# A nanobody against TacpC, mutation by mutation

## The starting design

The starting design is a nanobody (VHH) set against the helices and loops of TacpC, a protein from Gammaproteobacteria. The target sequence may represent a single domain of that protein.

Target sequence: MNTVANIERSQVQRVVFDCIRQVIPTLQDHTFKQGESLAALGVNSMERVEVIVDILAALSLRMPMTETMPATNIDELIGLLHDRLNCS

Starting nanobody: QVKLQESGGGLVQPGGSLRLSCASSVPVTSFLTMGWYRQAPGKQRELVAGILINDNTNYADSVKGRFTISRDDAKNTVFLQMNSLTTEDTAVYYCNALLVTDPSSVLYWGQGTQVTVSS

Here is the predicted structure of the unmutated complex.
């Protein structure tokens, strides 16, 4: 039985956090906590779009931006992306 | 340091085929994702095709059925087979790769290779 490599949630998390830090340098040393949202961290809607565009590019993931709107916080965004990456 | 080198671009007639190669200085199995992007004059860079470490692939609608991305672990190379080319496929094509390590991730880009489809 051949096993395909699994994409771990922690790998997606690192990509997401790195993209946030790259777009919003004031968060470079921020420790992200469970349940935090970009809005609560002071990230405006233009910056959020830029973050998501960078994440999707880094992951080579083609999906409409509108499909990320249900994520109300960073953890939910990570989960949504992780699910999409592992969906065949 | 990770280096990506594209090759295989050139001039081709409509309906023709090209195969792009992206050679990596490290094993291609080290990357979470590898992908091909293109940028035509006056347009934004767009994803053409991506391949994940779990072999899942993604394609732009405009190339689906005509282009195939593949990974050859023995050659440390990712390929883009491009068939049924049209003038709309004319662009600079870039390879990229995402390395995810603890504690960071790094996105590497190649220098690009020109593909020109012209009669």
């Amino acid at each position: 039985m051949n096993t395909v490599a699994n994409i771990e949630r922690s790998q997606v998390q690192r990509v997401v956090f790195d993209c946030i830090r790259q777009v919003i340098p004031t968060l470079q040393d921020h420790t992200f906590k469970q349940g935090e949202s970009l809005a609560a961290l002071g990230v405006n809607s233009m910056e959020r779009v830029e973050v998501i565009v960078d994440i999707l590019a880094a992951l080579s993931l083609r999906m409409p931006m509108t499909e990320t709107m249900p994520a109300t916080n960073i953890d939910e965004l990570i989960g949504l992306l992780h699910d999409r990456l592992n969906c065949s | 340091q990770v280096k990506l080198q594209e090759s295989g671009g050139g001039l081709v007639q409509p309906g023709g085929s090209l195969r792009l190669s992206c050679a990596s200085s490290v094993p291609v199995t080290s990357f979470l994702t590898m992908g091909w992007y293109r940028q035509a004059p006056g347009k934004q860079r767009e994803l053409v095709a991506g391949i994940l470490i779990n072999d899942n692939t993604n394609y732009a609608d405009s190339v689906k059925g005509r282009f195939t991305i593949s990974r050859d672990d023995a050659k440390n190379t990712v390929f883009l087979q491009m068939n049924s080319l049209t003038t709309e496929d004319t662009a600079v094509y870039y390879c990229n790769a995402l390395l995810v390590t603890d504690p960071s991730s790094v996105l590497y880009w190649g220098q690009g290779t020109q593909v020109t489809v012209s009669s």

Residues are numbered sequentially along each chain, with no antibody numbering scheme. All structures and mutation effects described here are computed predictions, not measurements.

In CDR1, binder L32 rests against target I7 and Q11, while T33 touches target L59 and hydrogen bonds to the backbone of A58. In CDR2, L52 and I53 cover a nonpolar patch formed by target A5, I7 and L85. Binder N54 and N56 make hydrogen bonds near the target's C terminus, and N58 bonds to the backbone of target S60.

CDR3 places L98 on target A58, V100 on Q11 and R14, and S105 at D18. From the framework, Y37 bonds to the backbone of target A57, L47 meets S60, and D61 forms a salt bridge with R62.

Each variant is built on the best design so far, called the incumbent, and is compared with it. Mutations always refer to the binder.

## L98F

Replacing L98 in CDR3 with phenylalanine is predicted to be damaging. The leucine lies against target A58, whereas the variant cannot be placed on the target with confidence. A rigid aromatic ring may fit this helical surface less well than a branched aliphatic chain. The starting design remains the incumbent.

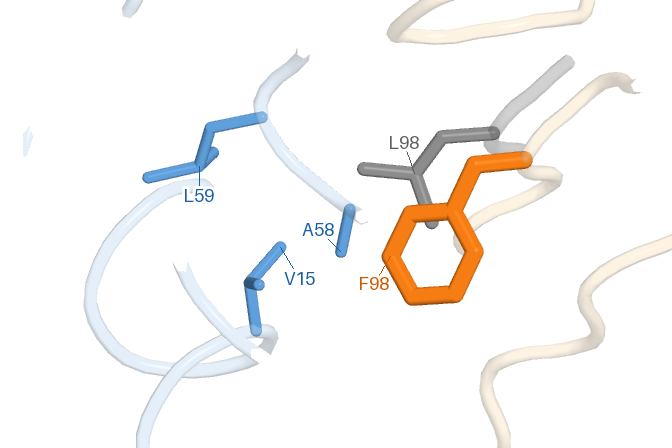
L98F near target V15, A58 and L59, with the old side chain in gray, the new one in orange and target residues in blue. In every panel, a dashed line is a polar contact in that particular model; the description keeps to bonds found in a majority of the models.

## P103D

The CDR3 variant P103D is predicted to bind more tightly. The proline only grazes target R14 and D18, and the aspartate only grazes R14, but the backbone of neighbouring binder D102 gains a hydrogen bond to R14.

Removing the proline ring may let the loop settle into a better shape. A negative charge near arginine could also help, although no salt bridge from D103 appears. P103D is carried forward as the new incumbent.

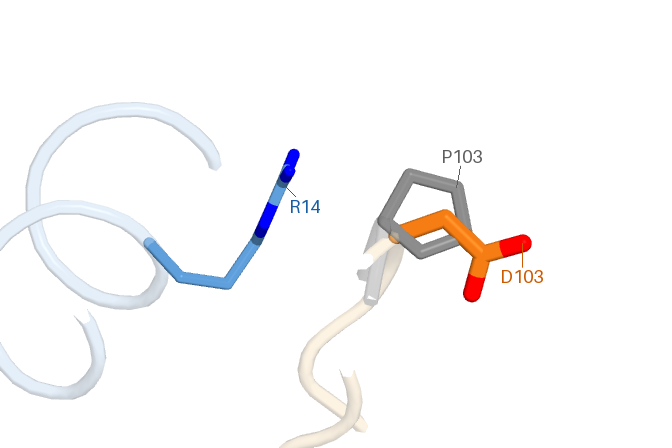
P103D beside target R14.

## L32T

For L32T in CDR1, the predicted effect is negative. Leucine lies against target I7 and Q11, while threonine keeps the I7 contact and hydrogen bonds to Q11. Elsewhere, binder L98 gains contact with target V15, but I53 loses contact with I7.

The new hydrogen bond apparently does not repay the reduced nonpolar cover around I7. L32 stays.

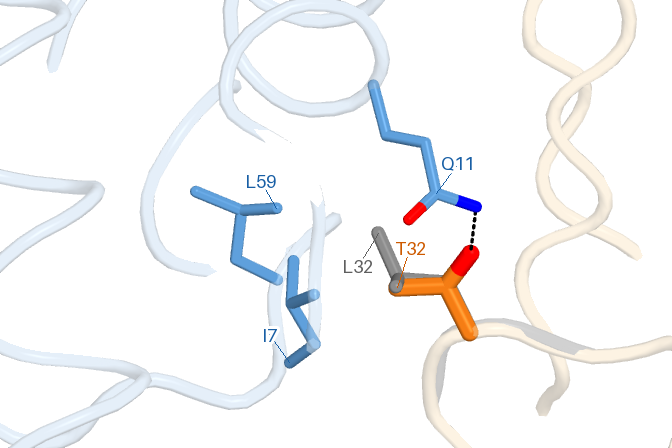
L32T with target I7, Q11 and L59.

## L98M

With methionine at position 98, the nanobody is less likely to bind, by the model. Both side chains contact target A58, so the contacts do not explain the difference. Since phenylalanine also fares worse, the site may favor leucine's particular shape over nonpolar character in general. Leucine is retained.

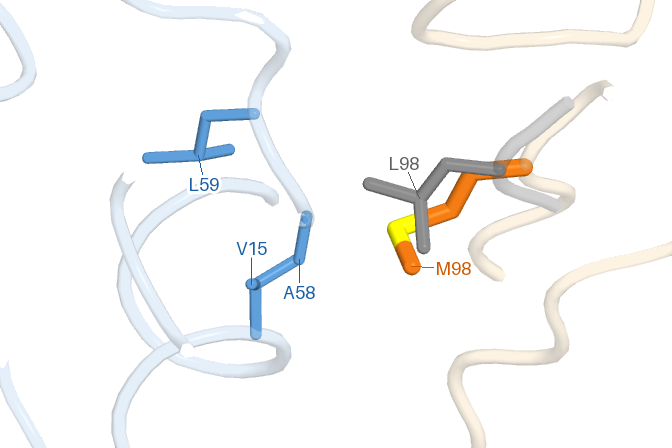
L98M with target V15, A58 and L59.

## S105H

S105H, in CDR3, is predicted to be severely damaging. In the incumbent, the serine sits against target V15 and hydrogen bonds to D18 through both its backbone and its side chain. With histidine, the model finds no reliable arrangement of the complex.

A short hydroxyl side chain can reach a carboxylate while keeping the backbone close to it, and a ring probably cannot do the same here. The mutation is rejected.

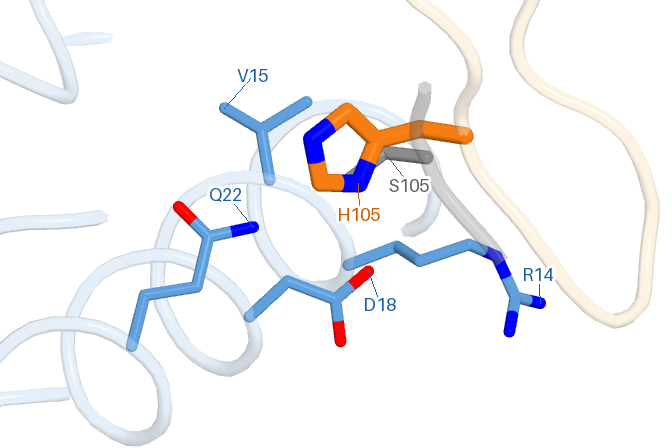
S105H with target R14, V15, D18 and Q22.

## I53W

Tryptophan in place of I53 in CDR2 has a strongly negative predicted effect. Isoleucine nestles against target A5 and I7, but the variant's position on the target is uncertain. Both residues are hydrophobic, which suggests that the much larger indole is too bulky for the site. The incumbent keeps I53.

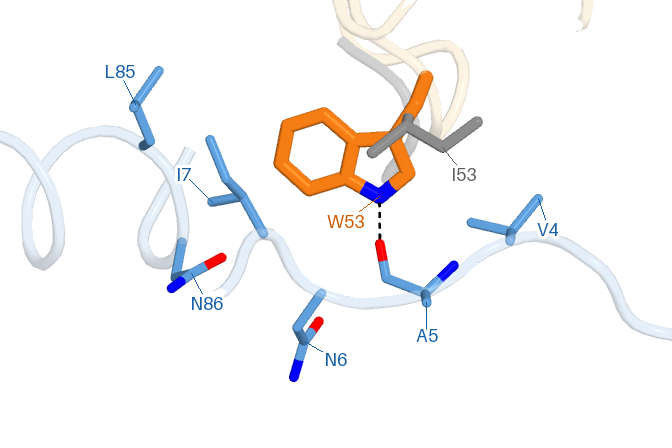
I53W among target V4, A5, N6, I7, L85 and N86.

## L52D

The CDR2 variant L52D is far less likely to bind, by the model. Leucine contacts target I7 and L85, and with aspartate no convincing complex emerges. A carboxylate pressed against these hydrocarbon side chains would give up water without gaining a polar partner, a plausible cause of the decline. The incumbent is unchanged.

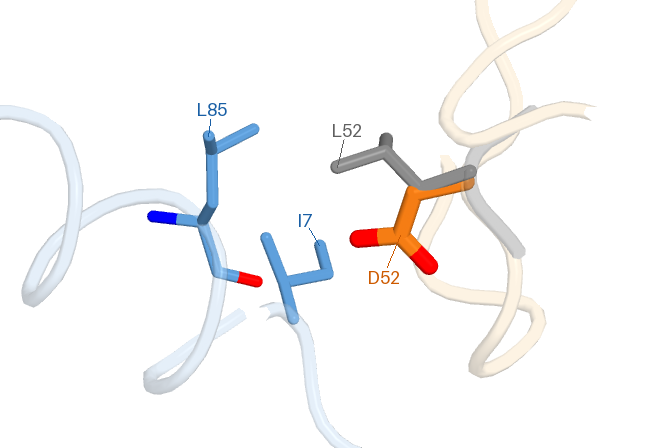
L52D facing target I7 and L85.

## T33I

Changing T33 in CDR1 to isoleucine is predicted to weaken binding. Isoleucine preserves the contact with target L59 but loses threonine's hydrogen bond to the backbone of A58. Binder I53 also loses contact with target I7.

Both side chains branch at the beta carbon, but isoleucine is larger and has no hydroxyl. The lost bond, the added bulk or both may be responsible, and threonine stays.

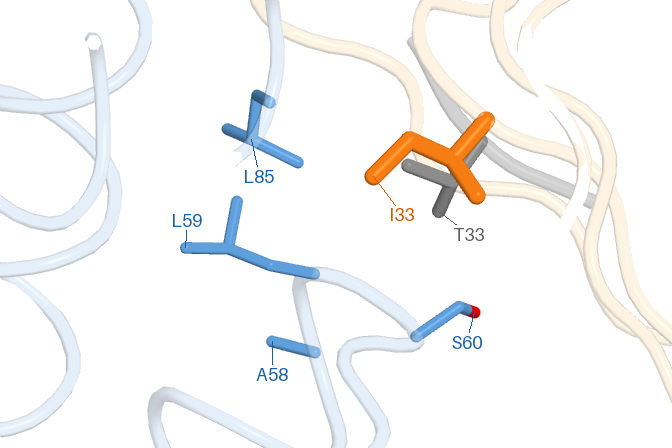
T33I with target A58, L59, S60 and L85.

## S105K

Lysine at position 105 is predicted to be highly damaging. The serine's contact with target V15 and its hydrogen bonds to D18 give way to a complex that cannot be modelled reliably.

On charge alone, lysine looks a good partner for D18. Its long chain, however, probably carries the amine past the spot that the serine hydroxyl occupies, and target R14 may repel it. S105 is kept.

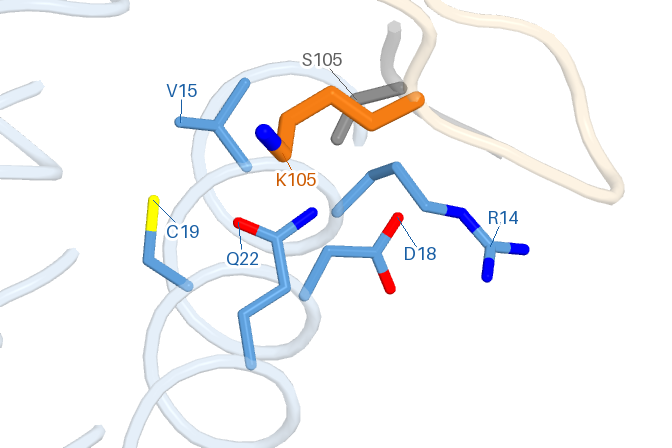
S105K with target R14, V15, D18, C19 and Q22.

## T33F

T33F is predicted to bind much more weakly. Threonine bonds to the backbone of target A58 and touches L59, whereas phenylalanine leaves the docking in doubt. Like isoleucine, it lacks a hydroxyl, and it is bulkier still. The larger penalty is consistent with a confined site that suits a small polar residue. The variant is set aside.

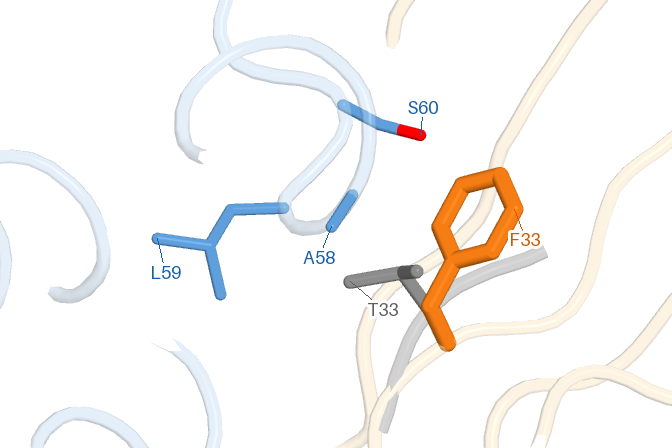
T33F with target A58, L59 and S60.

## S104N

The CDR3 mutation S104N is predicted to be tolerated, with essentially no change. Serine and asparagine each make only glancing contact with target R14 and D18. The backbone of binder D103 gains a hydrogen bond to R14, but this brings no evident benefit.

Position 104 seems to lie at the margin of the interface, where one small polar residue can stand in for another. The incumbent stands, with serine.

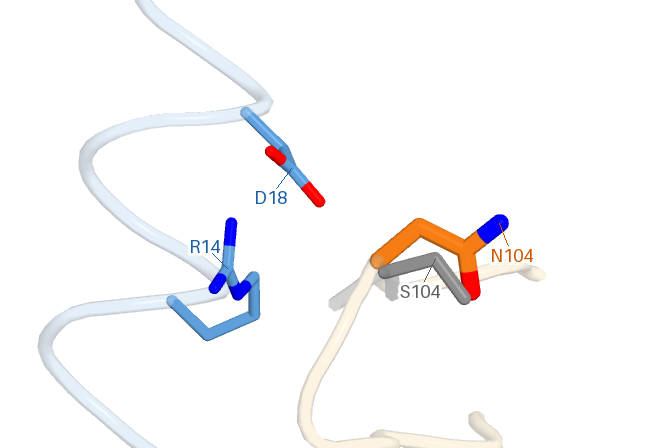
S104N near target R14 and D18.

## S105R

For S105R, the predicted effect is strongly negative. Serine fits against target V15 and bonds to D18, but arginine yields no dependable placement on the target.

Histidine, lysine and arginine can all donate hydrogen bonds, yet all fare badly here. Each is much larger than serine, so limited room is the simplest shared explanation. Serine again stays.

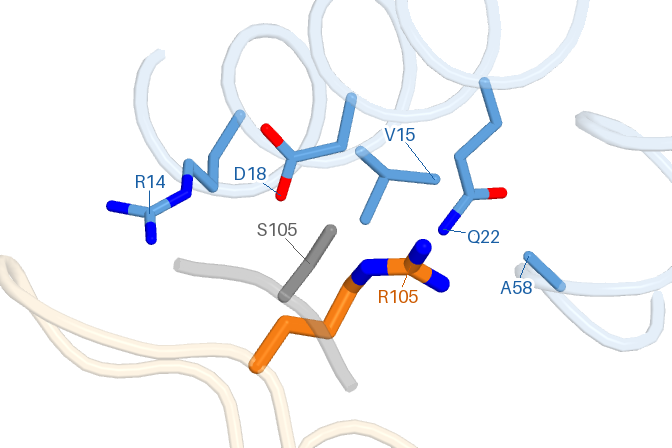
S105R with target R14, V15, D18, Q22 and A58.

## N56F

Phenylalanine at N56 in CDR2 makes binding less likely, by the model. The incumbent's asparagine hydrogen bonds to the backbone of target L85. The ring gives up that bond and instead lies along target N86, C87 and S88.

This end of the target offers backbone groups and polar side chains, so broader nonpolar contact is probably a poor exchange for a well-aimed amide. N56 is retained.

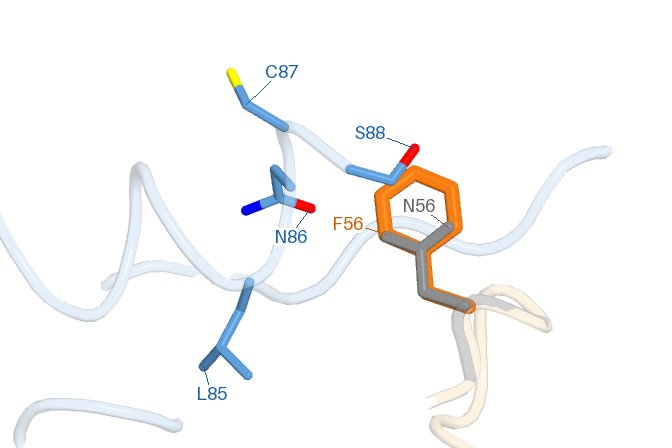
N56F with target L85, N86, C87 and S88.

## D103L

D103L is predicted to be neutral. Leucine, like aspartate, only brushes target R14.

This result helps interpret P103D. If the negative charge were the source of that gain, leucine should erase it. Because the two perform alike, the benefit more probably comes from removing proline and its constraint on the backbone. The incumbent keeps D103.

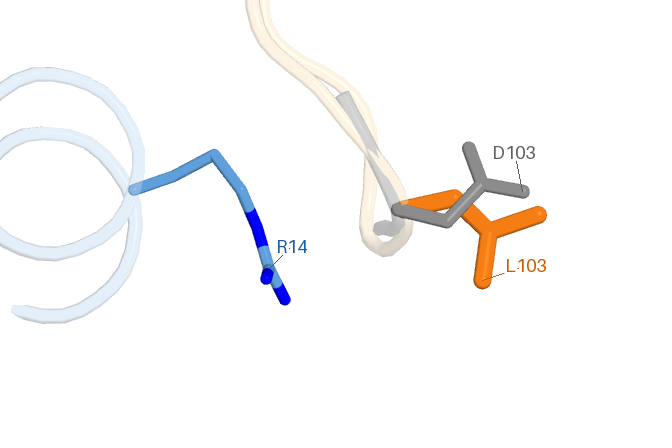
D103L beside target R14.

## L52A

Shortening L52 to alanine is predicted to be highly advantageous. Leucine contacts target I7 and L85, while alanine scarcely reaches I7. The gains appear elsewhere: binder T33 hydrogen bonds to the backbone of target L59, and binder L47 and N58 both come into contact with target L61.

The leucine may act as a spacer, whose removal lets the nanobody seat more closely along the target's L59 to L61 stretch. Aspartate also removes leucine's contacts yet fares far worse, which suggests that the replacement should be uncharged as well as small. L52A joins P103D in the new incumbent.

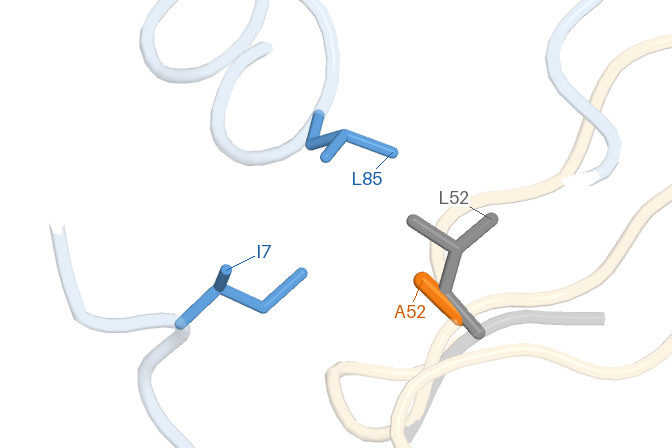
L52A facing target I7 and L85.

## N58P

Proline in place of N58 in CDR2 is predicted to weaken binding sharply. In the incumbent, the asparagine hydrogen bonds to the backbone of target S60 and R62 and lies against L61 and R62. Proline makes only faint contact with S60 and R62. Binder T33 also loses its bond to the backbone of target L59, and binder N96 loses its bond to S60.

Proline has no side-chain amide and may distort the local backbone, which could explain why the disruption spreads. N58 stays.

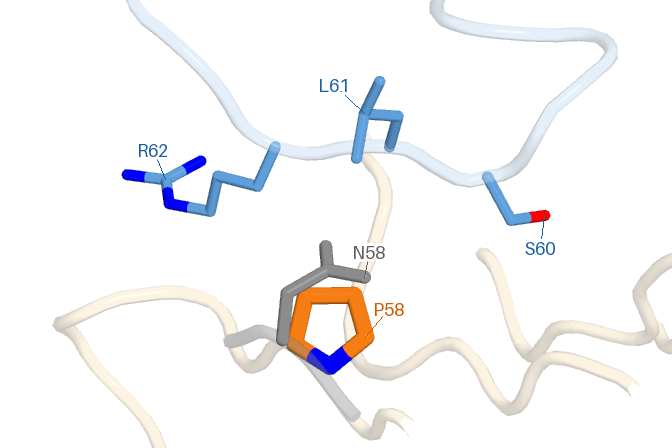
N58P with target S60, L61 and R62.

## The resulting design

The best design overall is L52A+P103D. It is predicted to bind much more tightly than the starting nanobody, and its interface is modelled with confidence.

Final nanobody: QVKLQESGGGLVQPGGSLRLSCASSVPVTSFLTMGWYRQAPGKQRELVAGIAINDNTNYADSVKGRFTISRDDAKNTVFLQMNSLTTEDTAVYYCNALLVTDDSSVLYWGQGTQVTVSS

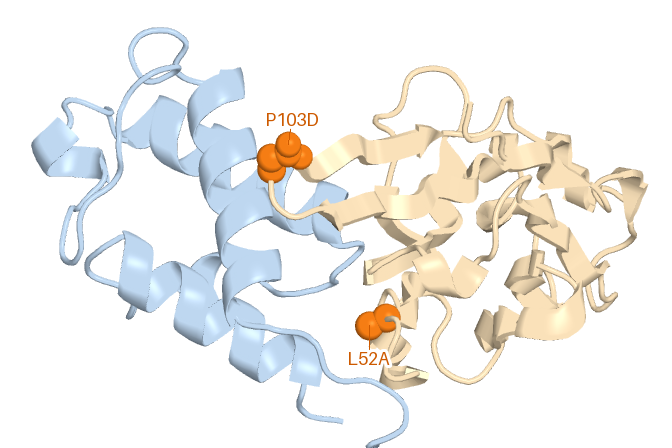
The whole final complex, with the target in pale blue, the binder in pale orange and the side chains that differ from the start as orange spheres.

## What TacpC wants from a binder

The predictions favor compact polar side chains where the target offers hydrogen bond partners. Binder T33 meets the backbone of target L59, N58 that of S60 and R62, and N56 that of L85 and C87, while S105 engages D18. Binder Y37, N54, N96 and the D61 salt bridge extend this network, although their importance is untested.

For nonpolar contact, the model prefers medium-sized aliphatic residues: binder L32 and I53 around target I7, and L98 against target L59. At position 52 it prefers the small, uncharged alanine, apparently because this allows a closer fit elsewhere. Position 103 does better without proline, accepting aspartate or leucine, and position 104 accepts serine or asparagine.

The predictions argue against aromatic rings at 33, 53, 56 and 98, large or basic residues at 105, a negative charge at 52 and proline at 58. Overall, they favor side chains that let the binder lie close enough to hydrogen bond with the target's backbone.